A nanobody against a Eubacteriales uracil-DNA glycosylase family protein

The binder covers a surface of this uracil-DNA glycosylase family protein where an exposed strand runs beside the C-terminal helix. The strand offers backbone hydrogen bonds, and the helix presents both nonpolar and charged side chains. All structures and outcomes here come from computation, and none has been measured.

Target sequence: MKLHFFLPYLMDEIQLIAPKMIVTLGNVPLKAVSGDNSMNIGDVHGKPYTLTDGRILFPLYHPAAIIYNRALTQVYQEDLVTLKDFFGTL

Starting nanobody: QVQLVESGGGLVQAGGSLRLSCAASGSISSIFRMGWYRQAPGKQRELVAAITSEGRTRYADSVKGRFTISRDNAKNTVYLQMNSLKPGDTAVYYCNLYIERGRRLYSYWGQGTQVTVSS

Predicted starting complex, target first:
């Protein structure tokens, strides 16, 4: 199987932290990993979801979004605390 | 609606033991995981121990070998046996429960129970 040049860009926004958890950054990998185009980062950030294969999805805003909207700084920091607390129990 | 009630905290001399209990009640469908966190004054909340629905356990390095988490599935209750207590274990201990509903995991917290270890 041959990997295409564009696949690494999608994978850079999907971070595999543990066999049981996938952290997505922003809407594009969120929709790709969940298989659900109705999911929106504004609604689901900082909340863990189960995937059909038994892994856990934890959506975060993309760090670049903070640059364009500094109001998200505290939101992102709070989401990271939630992620740390949740991941520590895996 | 889910309620968590912690019990078993108190004052104990260094080297002593305590056993914490956390009973979950209410609309409990699919427990994903239960655990204990603690927070000392001026510090961030930290994980102490967790146990999954399959019985897998995890411990903070600072308590490994001294604390044991266990559960009674029939009572929806989690326990923390704390042995060889040190003054550095002084904190408010919070019970935490994750329940799966649909695809989302929901977190519930108890109000906390104080553990004070005197030297």
């Amino acid at each position: 199987m041959k990997l295409h040049f564009f696949l690494p860009y999608l994978m850079d926004e999907i971070q595999l932290i543990a066999p049981k958890m996938i952290v997505t950054l922003g809407n594009v990998p969120l929709k790709a990993v969940s298989g659900d185009n109705s999911m929106n980062i504004g609604d689901v950030h900082g909340k863990p979801y189960t995937l059909t294969d038994g892994r856990i999805l934890f959506p975060l805003y993309h760090p670049a979004a903070i640059i364009y909207n500094r109001a998200l700084t505290q939101v992102y920091q709070e989401d990271l605390v939630t992620l740390k607390d949740f991941f520590g129990t895996l | 609606q889910v309620q968590l009630v912690e019990s078993g905290g108190g004052l104990v001399q260094a080297g002593g033991s305590l056993r914490l209990s956390c009973a979950a009640s209410g609309s409990i469908s699919s427990i994903f995981r239960m655990g204990w966190y603690r927070q000392a004054p001026g510090k961030q909340r930290e994980l102490v121990a967790a146990i999954t629905s399959e019985g897998r356990t995890r411990y903070a390095d600072s308590v490994k070998g001294r604390f044991t988490i266990s559960r009674d599935n029939a009572k929806n209750t989690v326990y923390l046996q704390m042995n060889s207590l040190k003054p550095g274990d002084t904190a408010v201990y919070y019970c935490n429960l994750y329940i799966e509903r649909g695809r989302r995991l929901y977190s519930y917290w108890g109000q906390g129970t104080q553990v004070t270890v005197s030297s």

Numbering runs sequentially along each chain and follows no antibody scheme. At the start, CDR3 residues R103 and L105 form backbone hydrogen bonds with target T50 and P48, respectively. Binder F32, Y98 and L105 gather around target F86, while framework Y37 and R45 engage target D85. Each trial is made from the best design so far, the parent sequence, and compared with it.

Trial 1, R33→S in CDR1, is computed to be strongly favorable. The arginine hydrogen-bonds to target T89 and lies against T89 and L90, whereas serine only grazes T89. Binder Y98 now reaches T89, binder R58 bonds to the target F87 backbone, and binder R56 moves away from the like charge of target K20. A smaller side chain may let its neighbors settle around the helix end. S33 is carried forward.

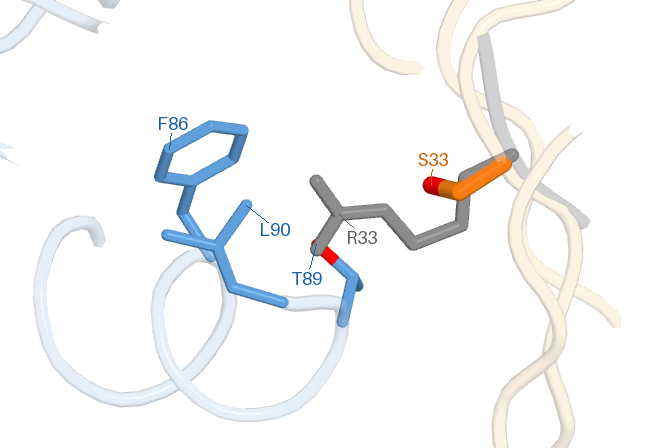
R33→S beside target F86, T89 and L90, with the old side chain gray, the new one orange and target residues blue. Only one of the repeated predictions is pictured each time, with dashes for its possible hydrogen bonds; a bond that most other predictions lack is treated as absent in the text.

In trial 2, L105→N in CDR3 is computed to be strongly unfavorable. Leucine sits among target P48, T50, I56 and F86, linking strand and helix. The variant cannot be placed reliably, plausibly because an amide is costly to bury in this largely nonpolar patch.

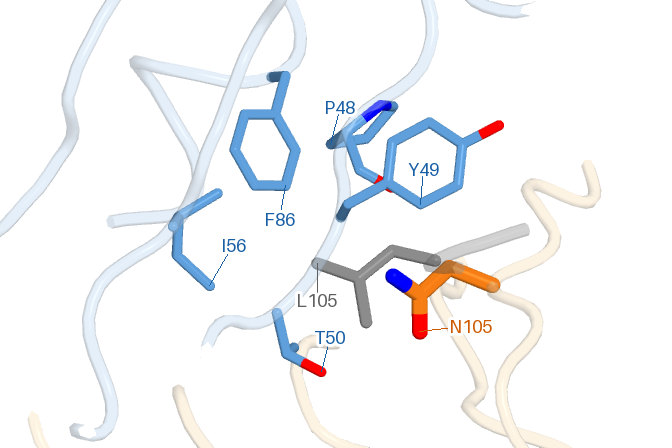
L105→N laid onto the parent's pose, with target P48, Y49, T50, I56 and F86.

Trial 3 makes R58→Y in CDR2, and the computed effect is highly unfavorable. Arginine bonds to the target F87 backbone and rests on L90; with tyrosine, no dependable binding arrangement emerges. A rigid ring may fit poorly at the helix end.

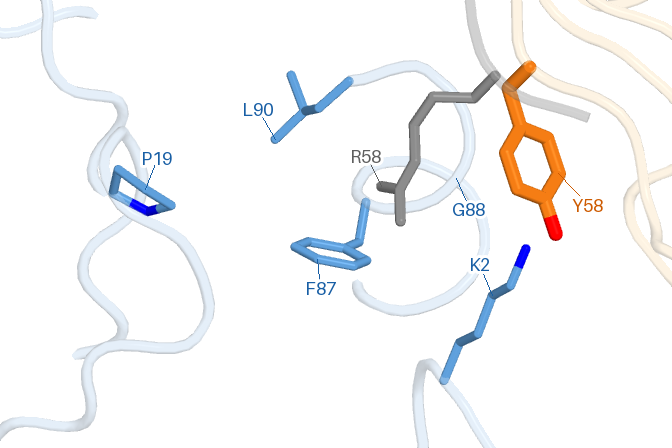
R58→Y near target F87, G88 and L90.

Trial 4, A50→H + R103→Y, is computed to be unfavorable. In CDR2, histidine touches target T89 as alanine does. In CDR3, tyrosine keeps the backbone bonds to target T50 but gives up the salt bridge to target D36. Binder R58 also shifts its bond from target F87 to L90. Either the lost charge or the added bulk beside the helix could be responsible.

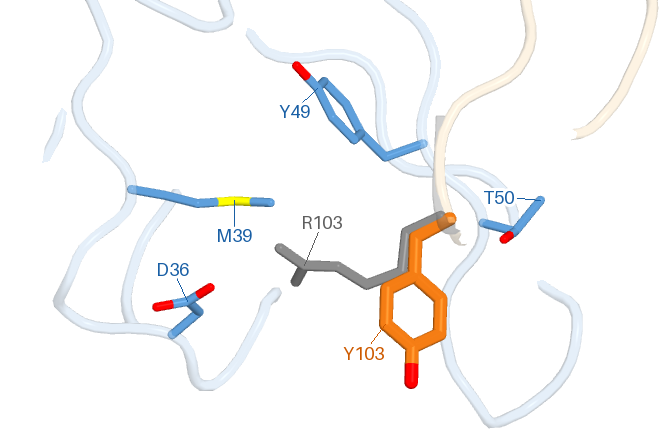
R103→Y with target D36, M39, Y49 and T50.

For trial 5, L105→S, the computed result is strongly unfavorable. The model finds no convincing placement for the variant. Serine is probably too small and polar to replace leucine against target P48, I56 and F86.

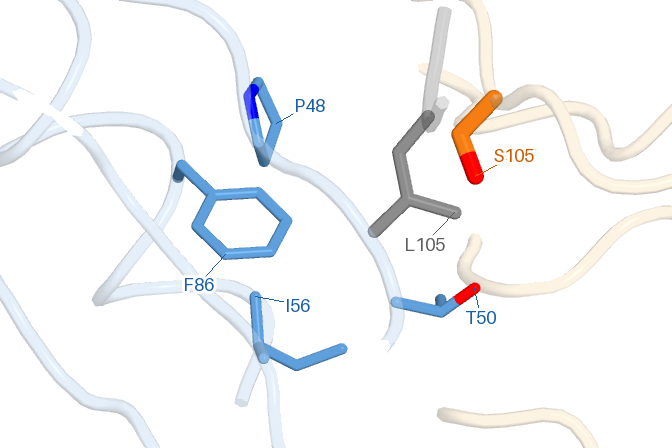
L105→S superimposed on the parent's pose, with target P48, T50, I56 and F86.

Trial 6, T52→D in CDR2, is computed to be neutral. The binder's threonine only brushes target T89, and aspartate finds no lasting partner, so there seems little to lose here. Elsewhere, binder R58 gains a bond to the target L90 backbone while binder R56 approaches target K20 again. The parent sequence stays.

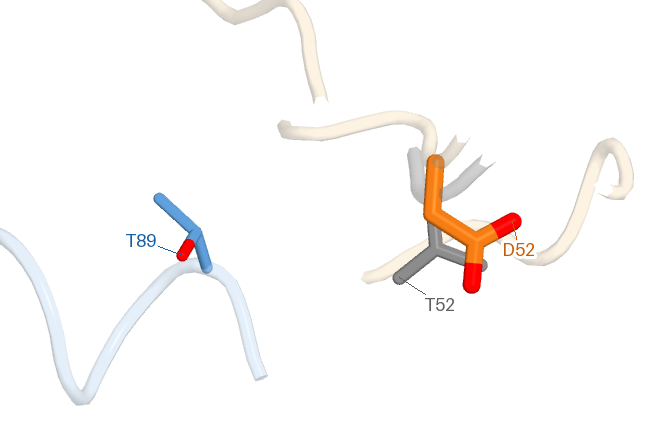
Binder T52→D beside target T89.

In trial 7, L105→I is computed to be favorable. Isoleucine keeps the backbone bond to target P48 and the packing against P48, T50 and F86. It loses target I56, and binder R58 loses its bond to target F87, so the contacts do not explain the gain. One possibility is that a β-branched residue steadies the extended backbone of CDR3. I105 joins S33 in the parent sequence.

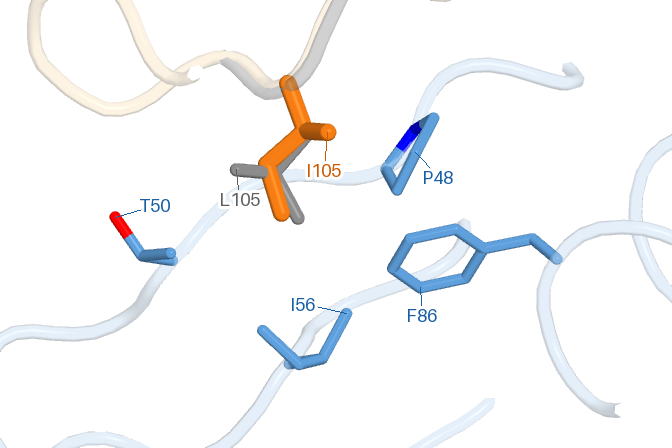
L105→I among target P48, T50, I56 and F86.

Trial 8 introduces R104→I in CDR3, which is computed to be strongly unfavorable. Arginine lies against target K47 and Y49, despite sharing the lysine's charge. Isoleucine meets target S34, M39 and Y49, with the nanobody in a different orientation. Removing a like charge is apparently no help when the replacement cannot preserve the original fit.

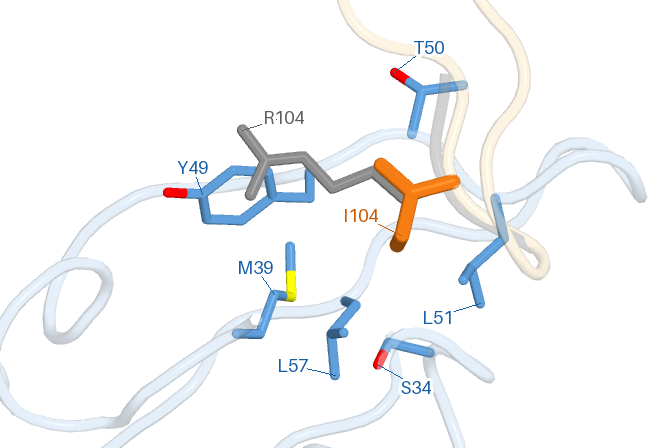
R104→I with the old binder laid onto the new pose, near target S34, M39 and Y49.

Trial 9, R104→K, is computed to be unfavorable. Lysine retains the charge and the contact with target Y49 but no longer lies against K47. This suggests that arginine's reach and flat guanidinium group matter more here than its charge.

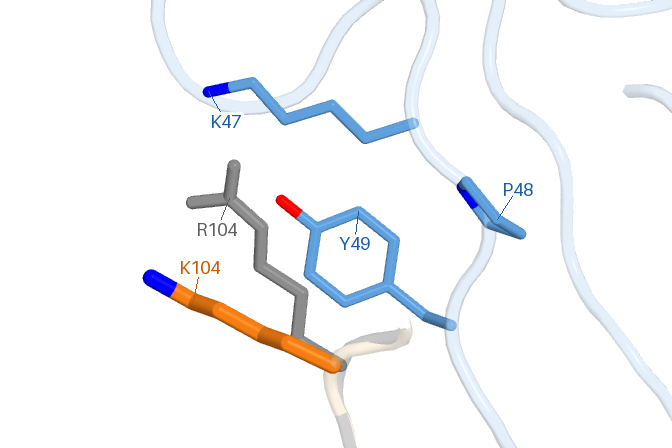
R104→K beside target K47, P48 and Y49.

With R58→F in trial 10, the computed outcome is highly unfavorable. The parent's arginine hydrogen-bonds to the target L90 backbone, which a phenylalanine side chain cannot do, and the variant has no reliable placement. Tyrosine fares similarly despite its hydroxyl, so aromatic shape may be part of the problem.

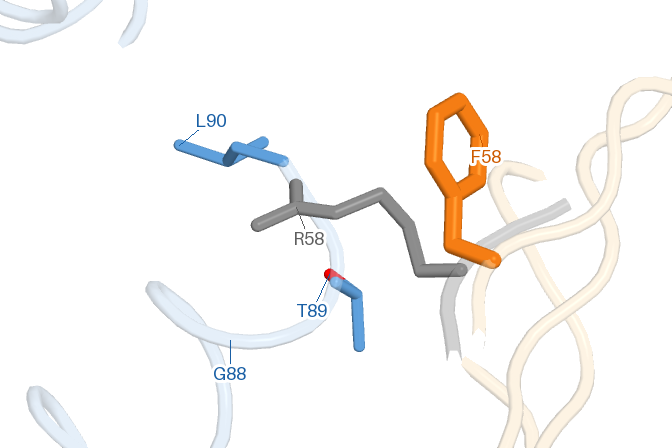
R58→F laid onto the parent's pose, with target G88, T89 and L90.

Trial 11, R56→S + R104→W, is computed to be strongly unfavorable. In the parent sequence, R56 of CDR2 bonds to the target L90 backbone and R104 rests on target K47 and Y49. The variant's position is too uncertain to assign new contacts, and the loss cannot be pinned on either replacement alone.

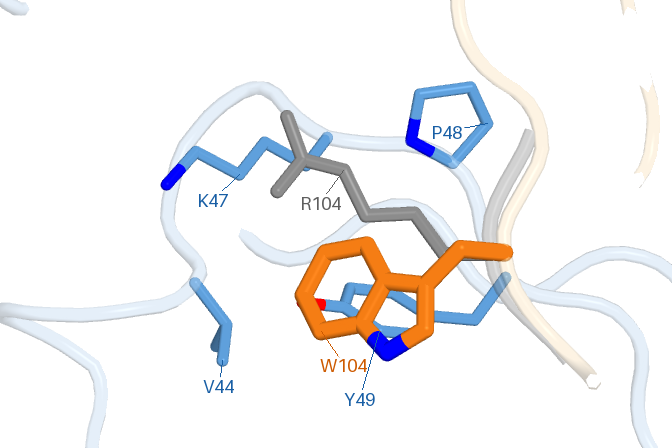
R104→W superimposed on the parent's pose, with target V44, K47, P48 and Y49.

In trial 12, Y98→F + I105→L is computed to be strongly unfavorable. Phenylalanine touches target F86 and T89 just as tyrosine does, and leucine regains target I56, so the contacts offer no clear cause. Undoing trial 7 should cost something, but the larger loss hints that the hydroxyl of binder Y98 also matters.

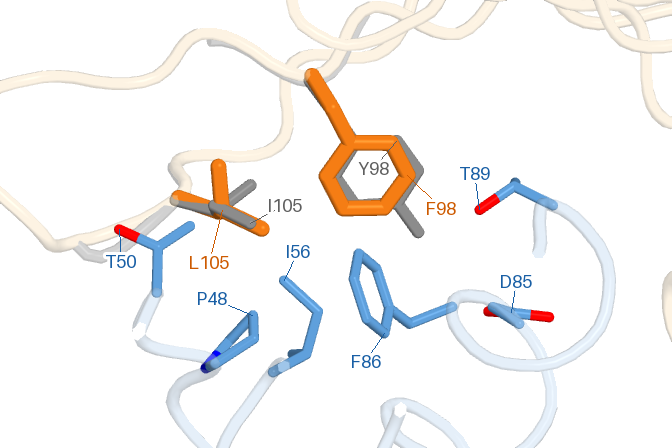
Y98→F + I105→L with target P48, T50, I56, D85, F86 and T89.

Trial 13 makes E100→L + R103→Y in CDR3, a pair computed to be highly unfavorable. In the parent sequence, E100 hydrogen-bonds to target T50, while R103 forms a salt bridge with target D36 and lies against M39 and Y49. No trustworthy complex emerges for the variant. Losing these polar side-chain interactions together may be the cause; R103→Y also appears in trial 4, but neither trial isolates it.

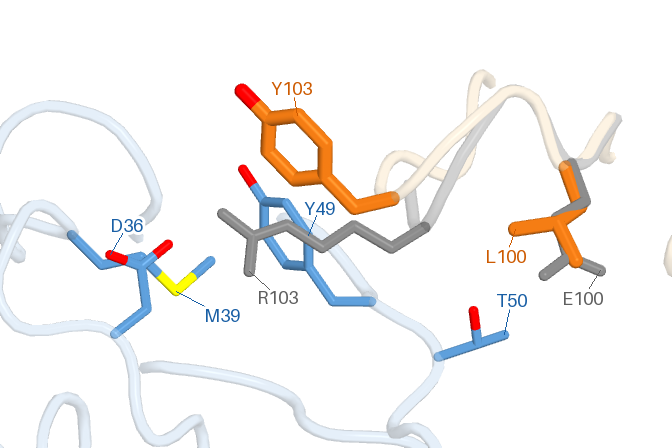
E100→L + R103→Y laid onto the parent's pose, with target D36, M39, Y49 and T50.

Trial 14, R104→W + Y106→D, is computed to be favorable. Tryptophan keeps the contacts with target K47 and Y49, extends to M39, V44 and P48, and removes the like-charge pairing. Binder position 106 has no persistent target contact before or after. Binder R103 trades its salt bridge for contact with target T52 and further bonding to the T50 backbone, while binder E100 lets go of T50.

The broad indole ring plausibly suits this mostly nonpolar patch, although an indirect effect of D106 cannot be excluded. The same tryptophan is present in trial 11, so the accompanying replacement evidently matters. Both W104 and D106 are carried forward.

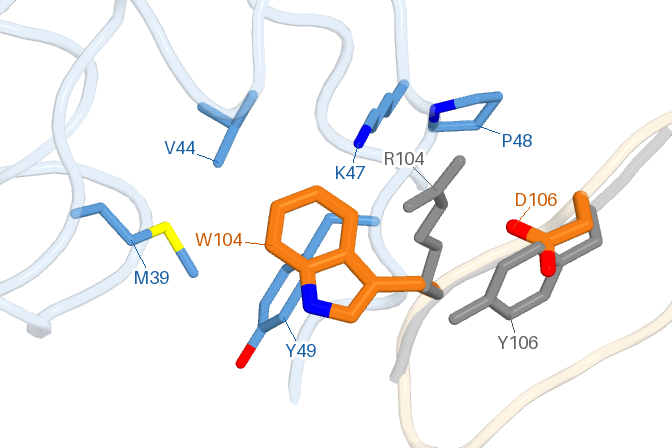
R104→W + Y106→D with target M39, V44, K47, P48 and Y49.

In trial 15, R103→S is computed to make little difference. Serine loses the contacts with target L51 and T52 but still touches Y49 and keeps the backbone bonds to T50. In this parent sequence, the position seems to work mainly through its backbone. R103 is retained.

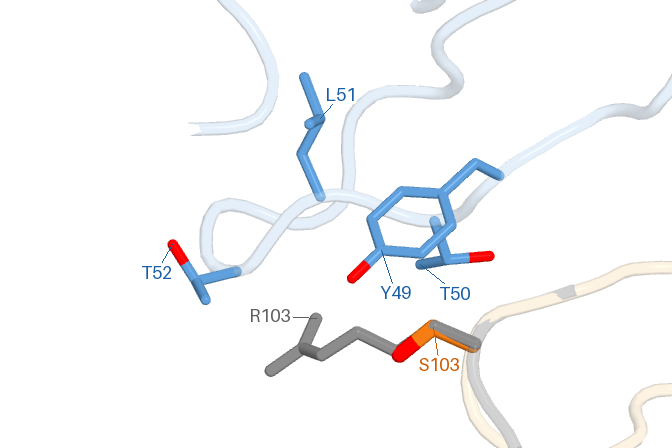
R103→S along target Y49, T50, L51 and T52.

Trial 16, F32→I + R56→H, is computed to be unfavorable. In CDR1, phenylalanine lies against target I56, F86 and L90, and isoleucine holds none of these contacts. Histidine removes the like charge near target K20 but finds no partner, and binder E100 regains its bond to target T50. Lost aromatic packing is a likely cause, though the replacements are not tested separately.

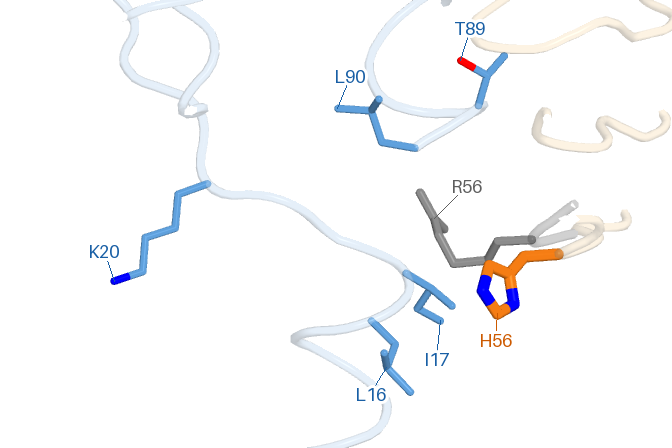
R56→H near target L16, I17, K20, T89 and L90.

For trial 17, R58→N, the computed effect is neutral. Arginine's packing and hydrogen bond at target L90 give way to a hydrogen bond with the target G88 backbone. A smaller polar donor thus appears able to serve where the aromatic replacements in earlier parents do not. The parent sequence is unchanged.

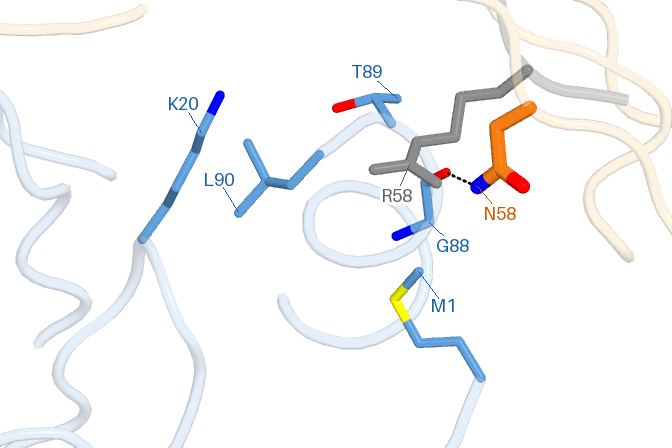
R58→N near target G88, T89 and L90.

The best design is that of trial 14, carrying R33→S + R104→W + L105→I + Y106→D. It is computed to be far more favorable than the start, and its interface is predicted with confidence.

Final nanobody: QVQLVESGGGLVQAGGSLRLSCAASGSISSIFSMGWYRQAPGKQRELVAAITSEGRTRYADSVKGRFTISRDNAKNTVYLQMNSLKPGDTAVYYCNLYIERGRWIDSYWGQGTQVTVSS

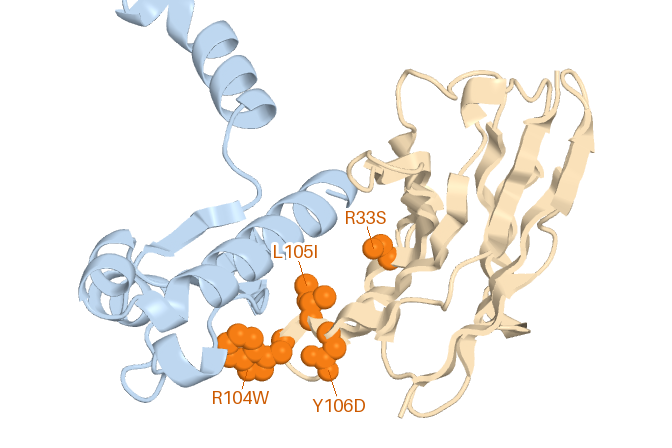
The final complex, with the target pale blue, the binder pale orange and side chains that differ from the start as orange spheres.

The predictions favor a binder that holds the strand and the helix together. Along the strand, that means backbone bonds from binder positions 103 and 105 to target T50 and P48, with a nonpolar side chain at 105, preferably isoleucine, reaching target F86. Binder position 104 appears to suit a large, flat side chain, and does best as tryptophan accompanied by D106. Around the helix, the favored binder has a small residue at 33, keeps the aromatic F32 and Y98 against target F86, and offers a nonaromatic hydrogen-bond donor such as arginine or asparagine at 58. Framework Y37, R45 and W109 meet target D85 in the model but remain untested.

Binder positions 52 and 103 tolerate aspartate and serine, respectively. The predictions disfavor small polar residues at 105, tyrosine or phenylalanine at 58, and isoleucine or lysine at 104. Replacements at binder positions 32, 50, 56, 98 and 100 occur only in unfavorable pairs, which argues more tentatively for keeping those residues.